The target was a bacterial carboxymuconolactone decarboxylase-like domain-containing protein.

Target sequence: MKSRIDSPATIVPDATQALQALGKALFASAEQAGIPKRTLFLAYLRASQINGDSVCVDLHSRNALATGESAERLLAVSAWRETQYFNDSERSTLALSEAVTRLNDRVDPVPDEIFNEAARHFDVQALATLIAGISTANLWNRLNVSTRQIVTVSESK

Starting nanobody, numbered sequentially along its chain: QLQLVESGGGLVQAGGSLRLSCTASGSNYDMGWFRQGPGKEREFVAYISWRRGSTYYADSVKGRFTISRDNAKNTLYLQMNSLKSEDTAVYYCAALTREGYFPGFVWGKGTRVTVSS

The two are predicted to dock like this:
């Protein structure tokens, strides 16, 4: 299956530069707030799985592995509730990622149970950073899925 | 890590021409050029897509600049004609990659172009 058009990131490169600046700001905020990189990639991977974005599933999986994540944990992300691989902080992050990704599926899409559990593990700056990061992952998912971008195997090799 | 090395910058008289080159350490990237003038933000100049070879230009350079590439040499070119003082900037090669936390650009170190009037 071929993409419908060139990537929006290519066609509108000024927008892409702005998105890259956003990503850098969120990474800096996450470092300052003490959010582990593996936690960010779990959240971004889960959102990308739900949205069916093969490009970002590949990206966030590779980034997680590069920071020392195990393949076993990554394979379990889609079934995280039924495994023992993830601590309470990671589980709260995964639940938040799913809820923020599925906003249009229910009346109260991010209920207090999910939000308050994340707030037990993350202070206000960290929580704002996580939510903004998940939102940015969803943005990229939408750019890729709507134009049918697929992962390529020959990139940077 | 993808690496981009620009060359071809220099001093040129207004109305003149210059050709920039960018050699990439890998292939299969949508690539292009940005520039940053004194006291200004980095701005888009030209881009070429990998699969389709489609070209995209900023309005300020249309008809004067031509982007092209040589896939066998992993080299991107920017032919700059009818240069104006407003074109004075550091020119950066850019490639759209997935080497950051999100998709984004990898940049070269830049090559300076000065257009004297």
């Amino acid at each position: 299956m071929k993409s419908r058009i060139d990537s929006p990131a290519t066609i509108v490169p000024d927008a892409t530069q702005a998105l890259q600046a956003l990503g850098k700001a969120l990474f800096a905020s996450a470092e300052q707030a003490g959010i582990p990189k593996r936690t960010l990639f779990l959240a971004y991977l889960r959102a990308s799985q739900i949205n069916g974005d093969s490009v970002c599933v590949d990206l966030h999986s590779r980034n997680a592995l590069a920071t020392g994540e195990s393949a076993e944990r990554l394979l379990a992300v889609s079934a995280w509730r039924e495994t023992q691989y993830f601590n309470d902080s990671e589980r709260s992050t995964l639940a938040l990622s799913e809820a923020v990704t599925r906003l249009n599926d229910r009346v109260d899409p991010v209920p207090d149970e999910i939000f308050n559990e994340a707030a037990r593990h993350f202070d206000v700056q960290a929580l704002a950073t996580l939510i903004a990061g998940i939102s940015t992952a969803n943005l990229w998912n939408r750019l890729n899925v709507s134009t049918r971008q697929i992962v390529t195997v020959s990139e940077s090799k | 890590q993808l690496q981009l090395v620009e060359s071809g910058g220099g001093l040129v008289q207004a109305g003149g021409s210059l050709r920039l080159s960018c050699t990439a350490s890998g292939s299969n990237y949508d690539m292009g050029w940005f520039r940053q003038g004194p006291g200004k933000e980095r701005e888009f100049v030209a881009y070429i897509s990998w699969r389709r070879g489609s070209t995209y230009y900023a309005d300020s350079v249309k008809g004067r600049f031509t982007i092209s590439r040589d896939n066998a040499k992993n080299t991107l070119y920017l032919q700059m004609n009818s240069l104006k003082s407003e074109d004075t900037a550091v020119y950066y090669c850019a490639a759209l990659t997935r080497e950051g936390y999100f998709p984004g650009f990898v940049w070269g170190k830049g090559t300076r172009v000065t257009v004297s009037s």

All structures and changes in binding described here were predicted by computation, and none was measured.

## Variant 1: N28G, R98E, Y101F, G104S

The binder was changed by N28G, R98E, Y101F and G104S. What followed for predicted binding was enhancement, and this variant became the working design.

Reversing the charge at position 98 exchanged a salt bridge to target E155 for one to R62, moved the packing from target V55 to L59, and added a backbone hydrogen bond to target N63, although it brought a like charge near target D58. Without its hydroxyl, residue 101 lost a hydrogen bond to target K37 but extended its packing from target F27, K37 and F41 to L40 and Y44, a largely nonpolar patch that plausibly suited phenylalanine. Binder S104 settled against target Q20, while position 28 stayed peripheral. No single edit could be credited.

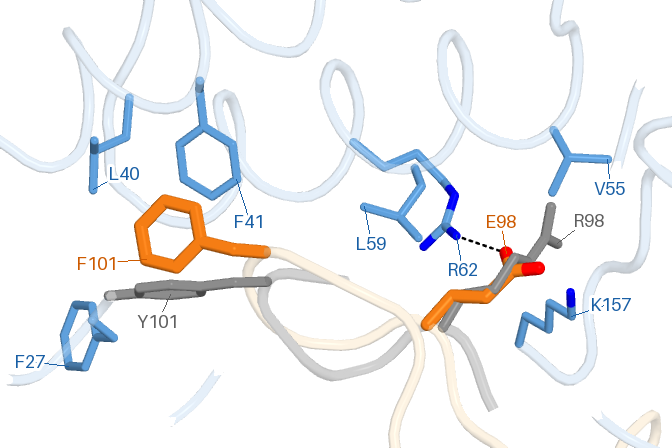
Y101F and R98E near target F27, L40, F41, V55, L59 and R62, with old side chains in gray, new ones in orange and target residues in blue. The close-ups each come from a single predicted structure, whose polar contacts are dashed; the text counts only contacts that most of the models share.

## Variant 2: R51E

The predicted consequence of R51E for complex formation was a loss, and the edit was set aside. The arginine had no stable partner, and the glutamate only grazed target K2 and S3. Elsewhere, binder W107 left target Q17, but binder F102 reached target H60 and binder R52 no longer lay near the like charge of target K2. These mixed changes did not explain the result.

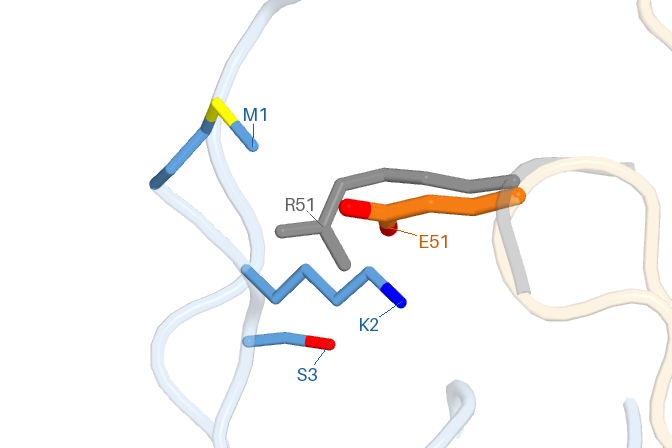
R51E beside target M1, K2 and S3.

## Variant 3: S27Y

S27Y brought no real change in predicted binding and was not kept. The serine had only brushed target K157, and the larger tyrosine found no lasting contact, suggesting that this position lay outside the useful interface.

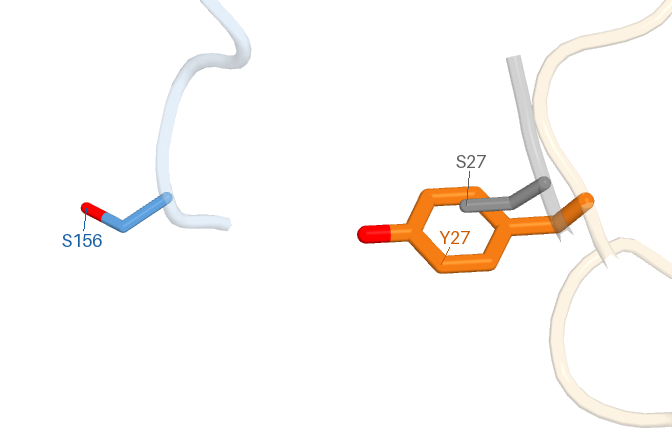
S27Y with target S156.

## Variant 4: E98V

When the binder took on E98V, the result was a loss of predicted binding, so E98 stayed. Valine still rested on target L59, but the salt bridge to target R62 and the backbone hydrogen bond to N63 disappeared. In this setting, those polar contacts apparently outweighed any repulsion between the glutamate and target D58.

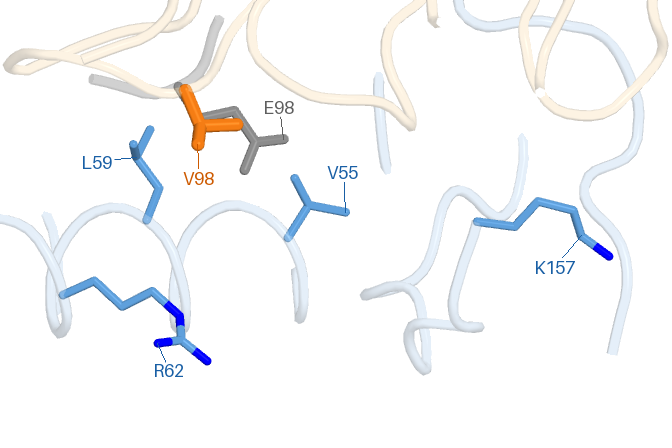
E98V near target V55, L59 and R62.

## Variant 5: R51K, L96D, F105V

The binder was changed by R51K, L96D and F105V. Severe impairment of predicted binding followed, and the working design stood.

The variant could not be placed reliably on the target, leaving only the old contacts to interpret. Binder L96 had covered target A9, and binder F105 had lain along target P13, T16 and Q17, whereas position 51 had been unengaged. A charge against alanine and a smaller side chain along the helix were both plausible costs.

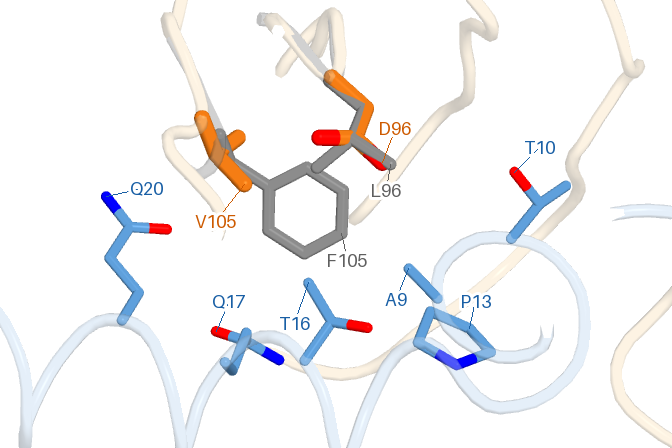
F105V and L96D laid onto the earlier design's pose, near target A9, P13, T16 and Q17.

## Variant 6: G100S, F101Y, F102G, F105M

For G100S, F101Y, F102G and F105M, the computed consequence for complex formation was a large loss, and none was retained. No dependable binding geometry emerged. Binder F102 had nestled among target Y44, T136, A137 and W140, and glycine offered no side chain to fill that space. This was a likely contributor, though the accompanying edits also altered interface residues.

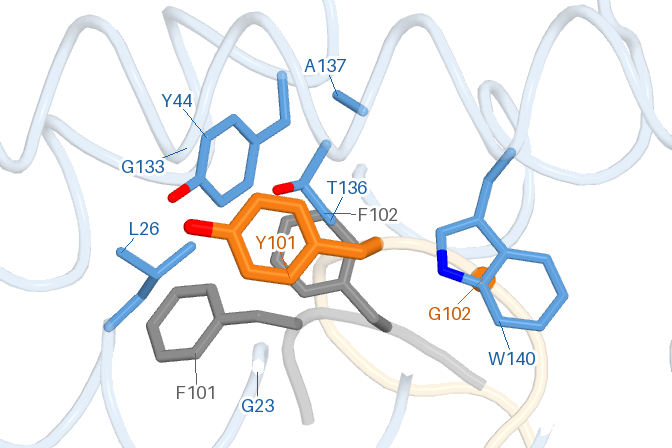
F101Y and F102G laid onto the earlier design's pose, near target Y44, T136, A137 and W140.

## Variant 7: R51E, G100Y, S104G

R51E, G100Y and S104G made a better predicted binder, which became the working design.

Binder G100 had offered only a backbone hydrogen bond to target N63, whereas tyrosine spread its ring over target G23, K24 and F27. A glycine in a helix, such as target G23, leaves room for a flat ring to approach. Binder E51 now lay against target K2 and hydrogen-bonded to S3, and binder E99 gained a hydrogen bond to target Q20. In exchange, position 104 largely withdrew from target Q20, and binder E98 lost its links to target R62 and N63. Since R51E alone had been unfavorable, either the other edits supplied the gain or its effect depended on them.

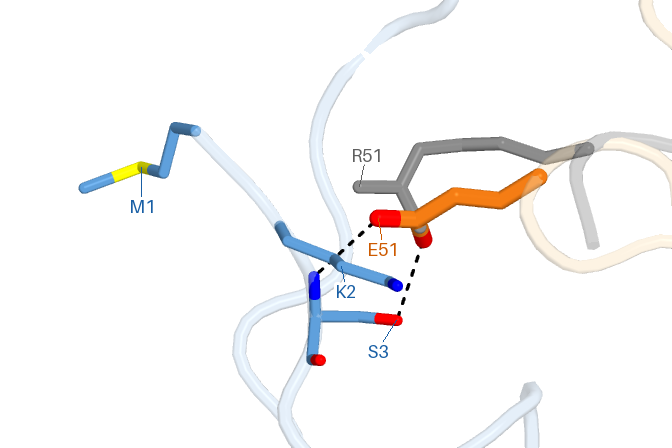
R51E with target M1, K2 and S3.

## Variant 8: L96N, F101T, G104T

When the binder took on L96N, F101T and G104T, the result was a steep fall in predicted binding, and the variant was dropped.

Residue 96 traded packing on target A9 for a hydrogen bond to T10. Threonine at 101 touched target F27 and Y44 but no longer covered K37, L40 and F41. Binder T104 met target Q20, while binder Y100 slipped off target G23 and K24. The small polar replacements probably could not repay the nonpolar packing that was lost.

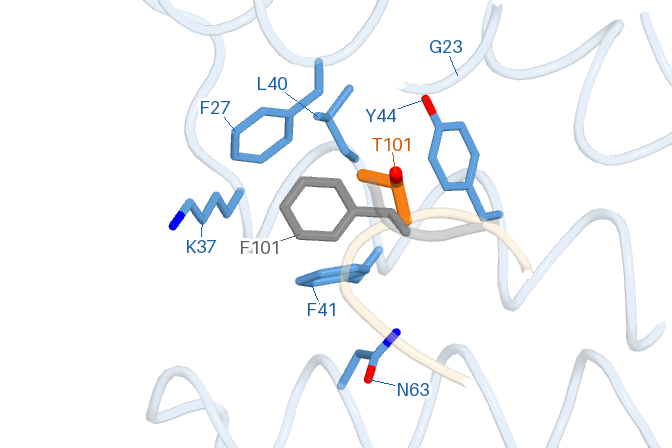
F101T among target F27, K37, L40, F41 and Y44.

## Variant 9: Y100D, P103S, F105T

The binder was changed by Y100D, P103S and F105T. What followed was a major impairment of modelled binding, and the edits were discarded.

No trustworthy arrangement of the complex was found. Binder P103 had rested against target L59 and W140, while the rings at 100 and 105 had covered helical surface. Each edit replaced a ring with a small polar or charged group, presumably stripping the loop of much of its shape fit.

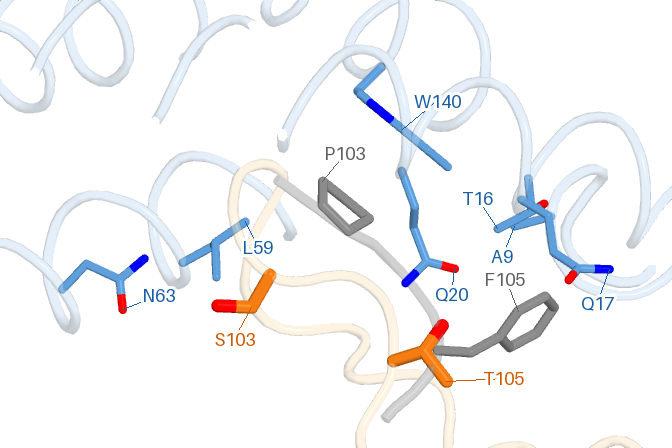
F105T and P103S laid onto the earlier design's pose, near target T16, Q17, Q20, L59 and W140.

## Variant 10: F102P

The predicted consequence of F102P for complex formation was a large loss, so F102 remained. Its ring had occupied a pocket lined by target Y44, H60, G133, T136, A137 and W140, and with proline the binder had no well-defined placement. This single edit pointed to F102 as an anchor, although proline could have both vacated the pocket and distorted the loop backbone.

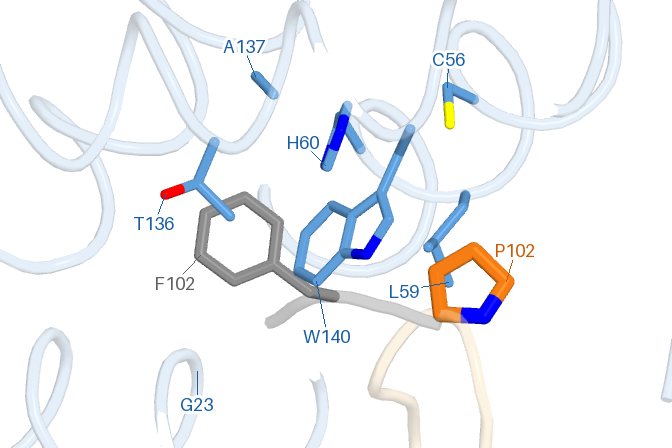
F102P near target H60, T136, A137 and W140.

## Variant 11: G28N, E98R, Y100L, F105Y

G28N, E98R, Y100L and F105Y made a worse predicted binder and were not carried forward.

Leucine at 100 gave up the packing on target G23, K24 and F27, making only a backbone hydrogen bond to N63. Tyrosine at 105 lost target P13. Binder R98 still lay on target L59, and binder N28 gained a hydrogen bond to the backbone of target V153. Reduced ring packing seemed the likeliest cost, but the edits were not separated.

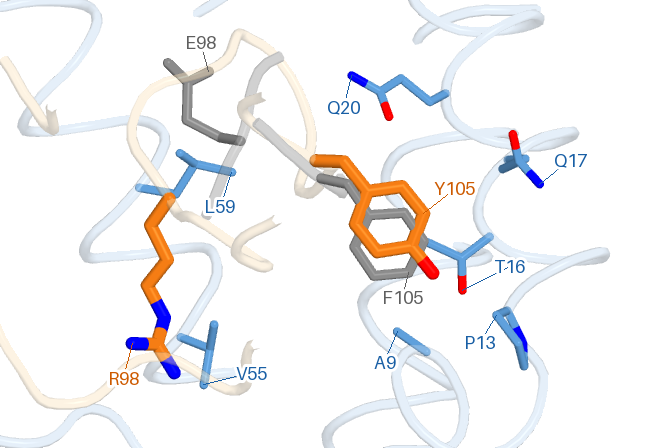
F105Y and E98R near target P13, T16, Q17, Q20 and L59.

## Variant 12: Y47T

When the binder took on Y47T, the result was an improvement in predicted binding, giving a new working design.

The tyrosine had simply leaned on target T10. Threonine hydrogen-bonded to that residue's backbone and packed against target P13. With a hydroxyl and a methyl close to the main chain, it probably fitted this helix better than the long aromatic group had. Farther away, binder R42 gained a backbone hydrogen bond to target Q17 and binder P103 reached target C56, while binder F105 lost its contact with target Q17.

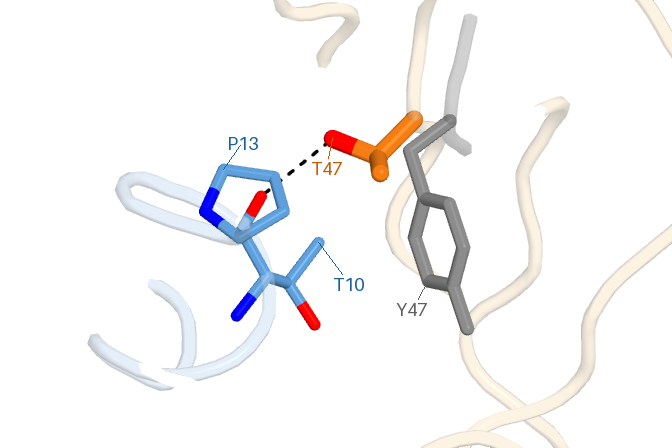
Y47T beside target T10 and P13.

## Variant 13: T47Y, E98R, Y100L, F105Y

The binder was changed by T47Y, E98R, Y100L and F105Y. Predicted binding was greatly impaired, and the working design was retained.

Restoring tyrosine at 47 undid the hydrogen bond to target T10, and both residues 47 and 105 lost target P13. Leucine at 100 again left target G23, K24 and F27. Arginine at 98 turned from target L59 and N63 toward V55 and the backbone of T152. Reversal of a favorable edit appeared to compound the losses seen in variant 11.

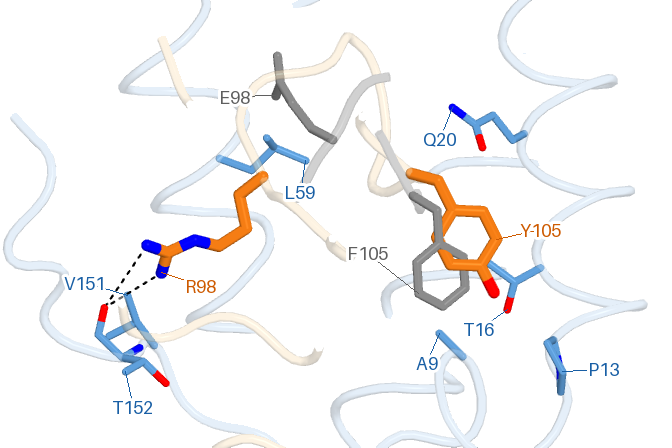
F105Y and E98R near target P13, T16, Q20, L59 and T152.

## Variant 14: E98N, E99D, F105Y

For E98N, E99D and F105Y, the computed consequence for complex formation was a loss, and none was adopted.

Binder D99 preserved the hydrogen bond to target Q20. The shorter asparagine at 98 kept target L59 but lost the bond to N63, and tyrosine at 105 touched target Q17 in place of P13. Every variant carrying F105Y had lost that proline contact and fared worse, which suggested a preference for phenylalanine, though the edit was never tested alone.

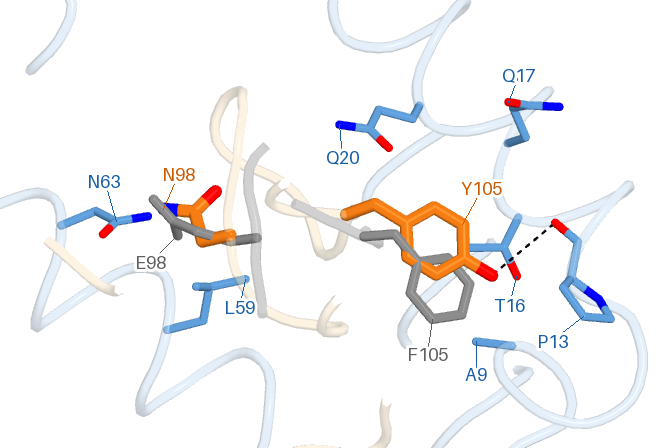
F105Y and E98N near target P13, Q17, Q20, L59 and N63.

## Variant 15: F102I

F102I made a worse predicted binder and was rejected. Isoleucine touched target G23 but none of the pocket residues that had surrounded the phenyl ring. Its neighbors also lost contacts: binder E98 with target N63, binder F101 with target L40, and binder P103 with target C56. Hydrophobicity alone seemed insufficient, and the pocket probably required the reach and flatness of an aromatic side chain.

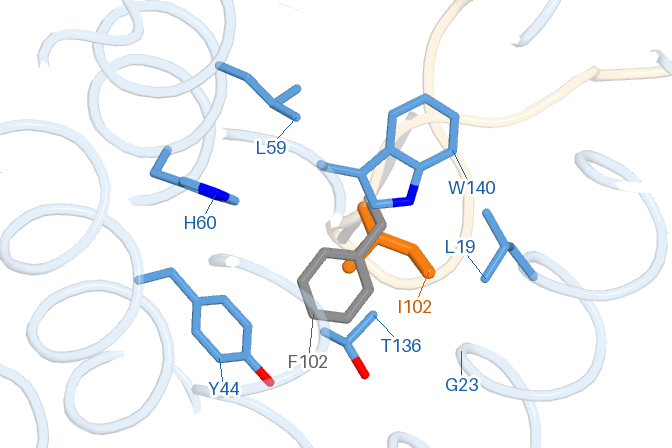
F102I among target G23, Y44, H60, T136 and W140.

## Variant 16: Y100Q

When the binder took on Y100Q, the result was weaker predicted binding, so Y100 stayed. Glutamine kept contact with target F27 and made a backbone hydrogen bond to N63, but no longer covered G23 and K24. As a single edit, it supported the inference that a broad ring on this helix was worth more than the backbone bond available to glycine, leucine or glutamine.

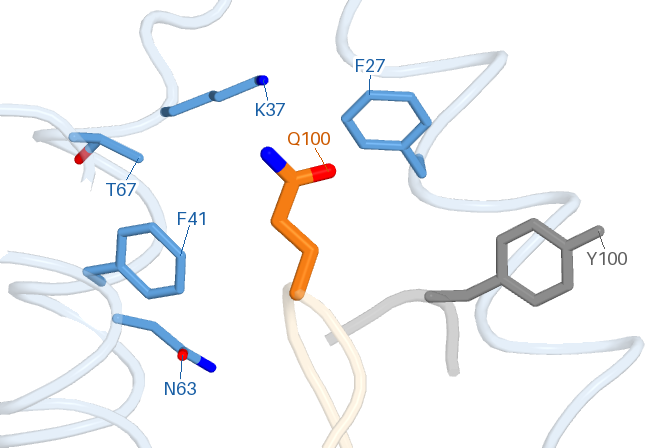
Y100Q, with the old binder laid onto the new pose, near target F27, K37, F41 and N63.

## Variant 17: E51Q

The binder was changed by E51Q. There was essentially no net effect on predicted binding, and E51 was kept. Glutamate had hydrogen-bonded to the side chain and backbone of target S3, which glutamine only skimmed. Those bonds apparently contributed little, perhaps because water competes readily for polar groups near a chain end.

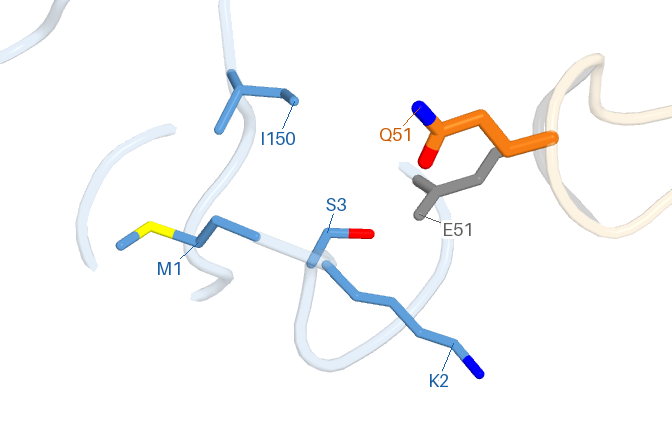
E51Q near target M1, K2 and S3.

## Variant 18: Y29L

Y29L made no appreciable difference to predicted complex formation and was not taken up. The tyrosine had marginal contact with target K157, and leucine had no consistent partner. Like position 27, this site seemed to lie at the fringe of the interface.

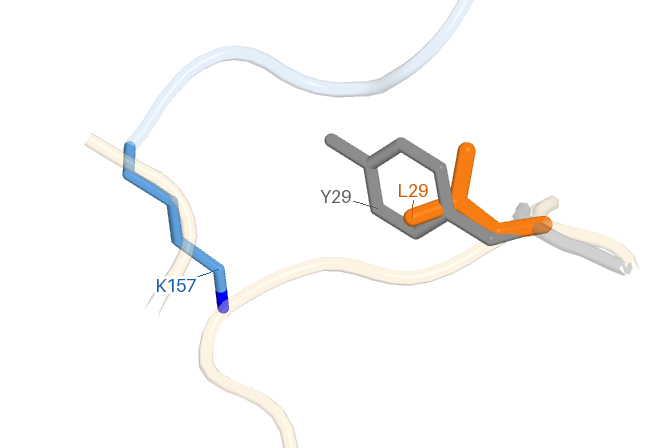
Y29L with target K157.

## The resulting design

The best design overall was variant 12, predicted to bind far better than the starting nanobody through a confidently modelled interface. It carried N28G, Y47T, R51E, R98E, G100Y and Y101F, with position 104 returned to glycine.

Final sequence: QLQLVESGGGLVQAGGSLRLSCTASGSGYDMGWFRQGPGKEREFVATISWERGSTYYADSVKGRFTISRDNAKNTLYLQMNSLKSEDTAVYYCAALTEEYFFPGFVWGKGTRVTVSS

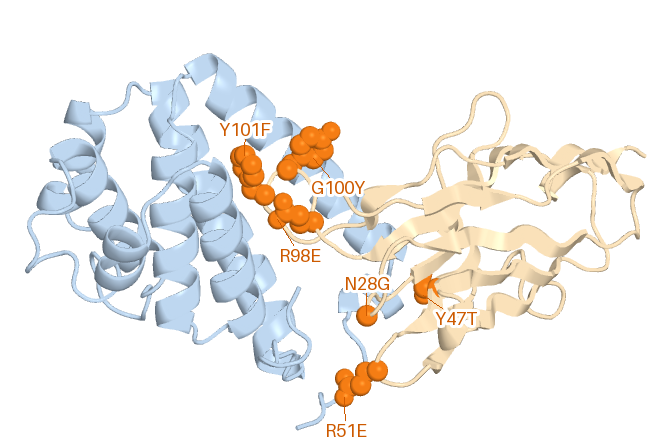
The whole final complex, with the target in pale blue, the binder in pale orange and side chains that differ from the start as orange spheres.

## What the target asked of a binder

The predictions favored a binder loop rich in rings: F102 in the pocket around target Y44 and W140, and Y100 across target G23, K24 and F27. Single edits supported both. Combined edits also pointed to F101 against target L40 and F41, P103 against target L59 and W140, F105 on target P13 and T16, and nonpolar L96 on target A9.

Around this core, the predictions favored a compact threonine at binder position 47, bonding to the backbone of target T10, and glutamate at 98, near target L59 and N63. Binder D30, S49, R52, S54 and Y56 formed a polar network around target D6 and T10 in both the starting and final designs, but were never edited. Binder positions 27 and 29 tolerated the substitutions tried, and position 51 accepted glutamine in place of glutamate.

The changes to avoid, by these predictions, were removing the aromatic ring at 100 or 102, replacing the loop's other nonpolar residues with small polar or charged ones and, less certainly, adding a hydroxyl to F105.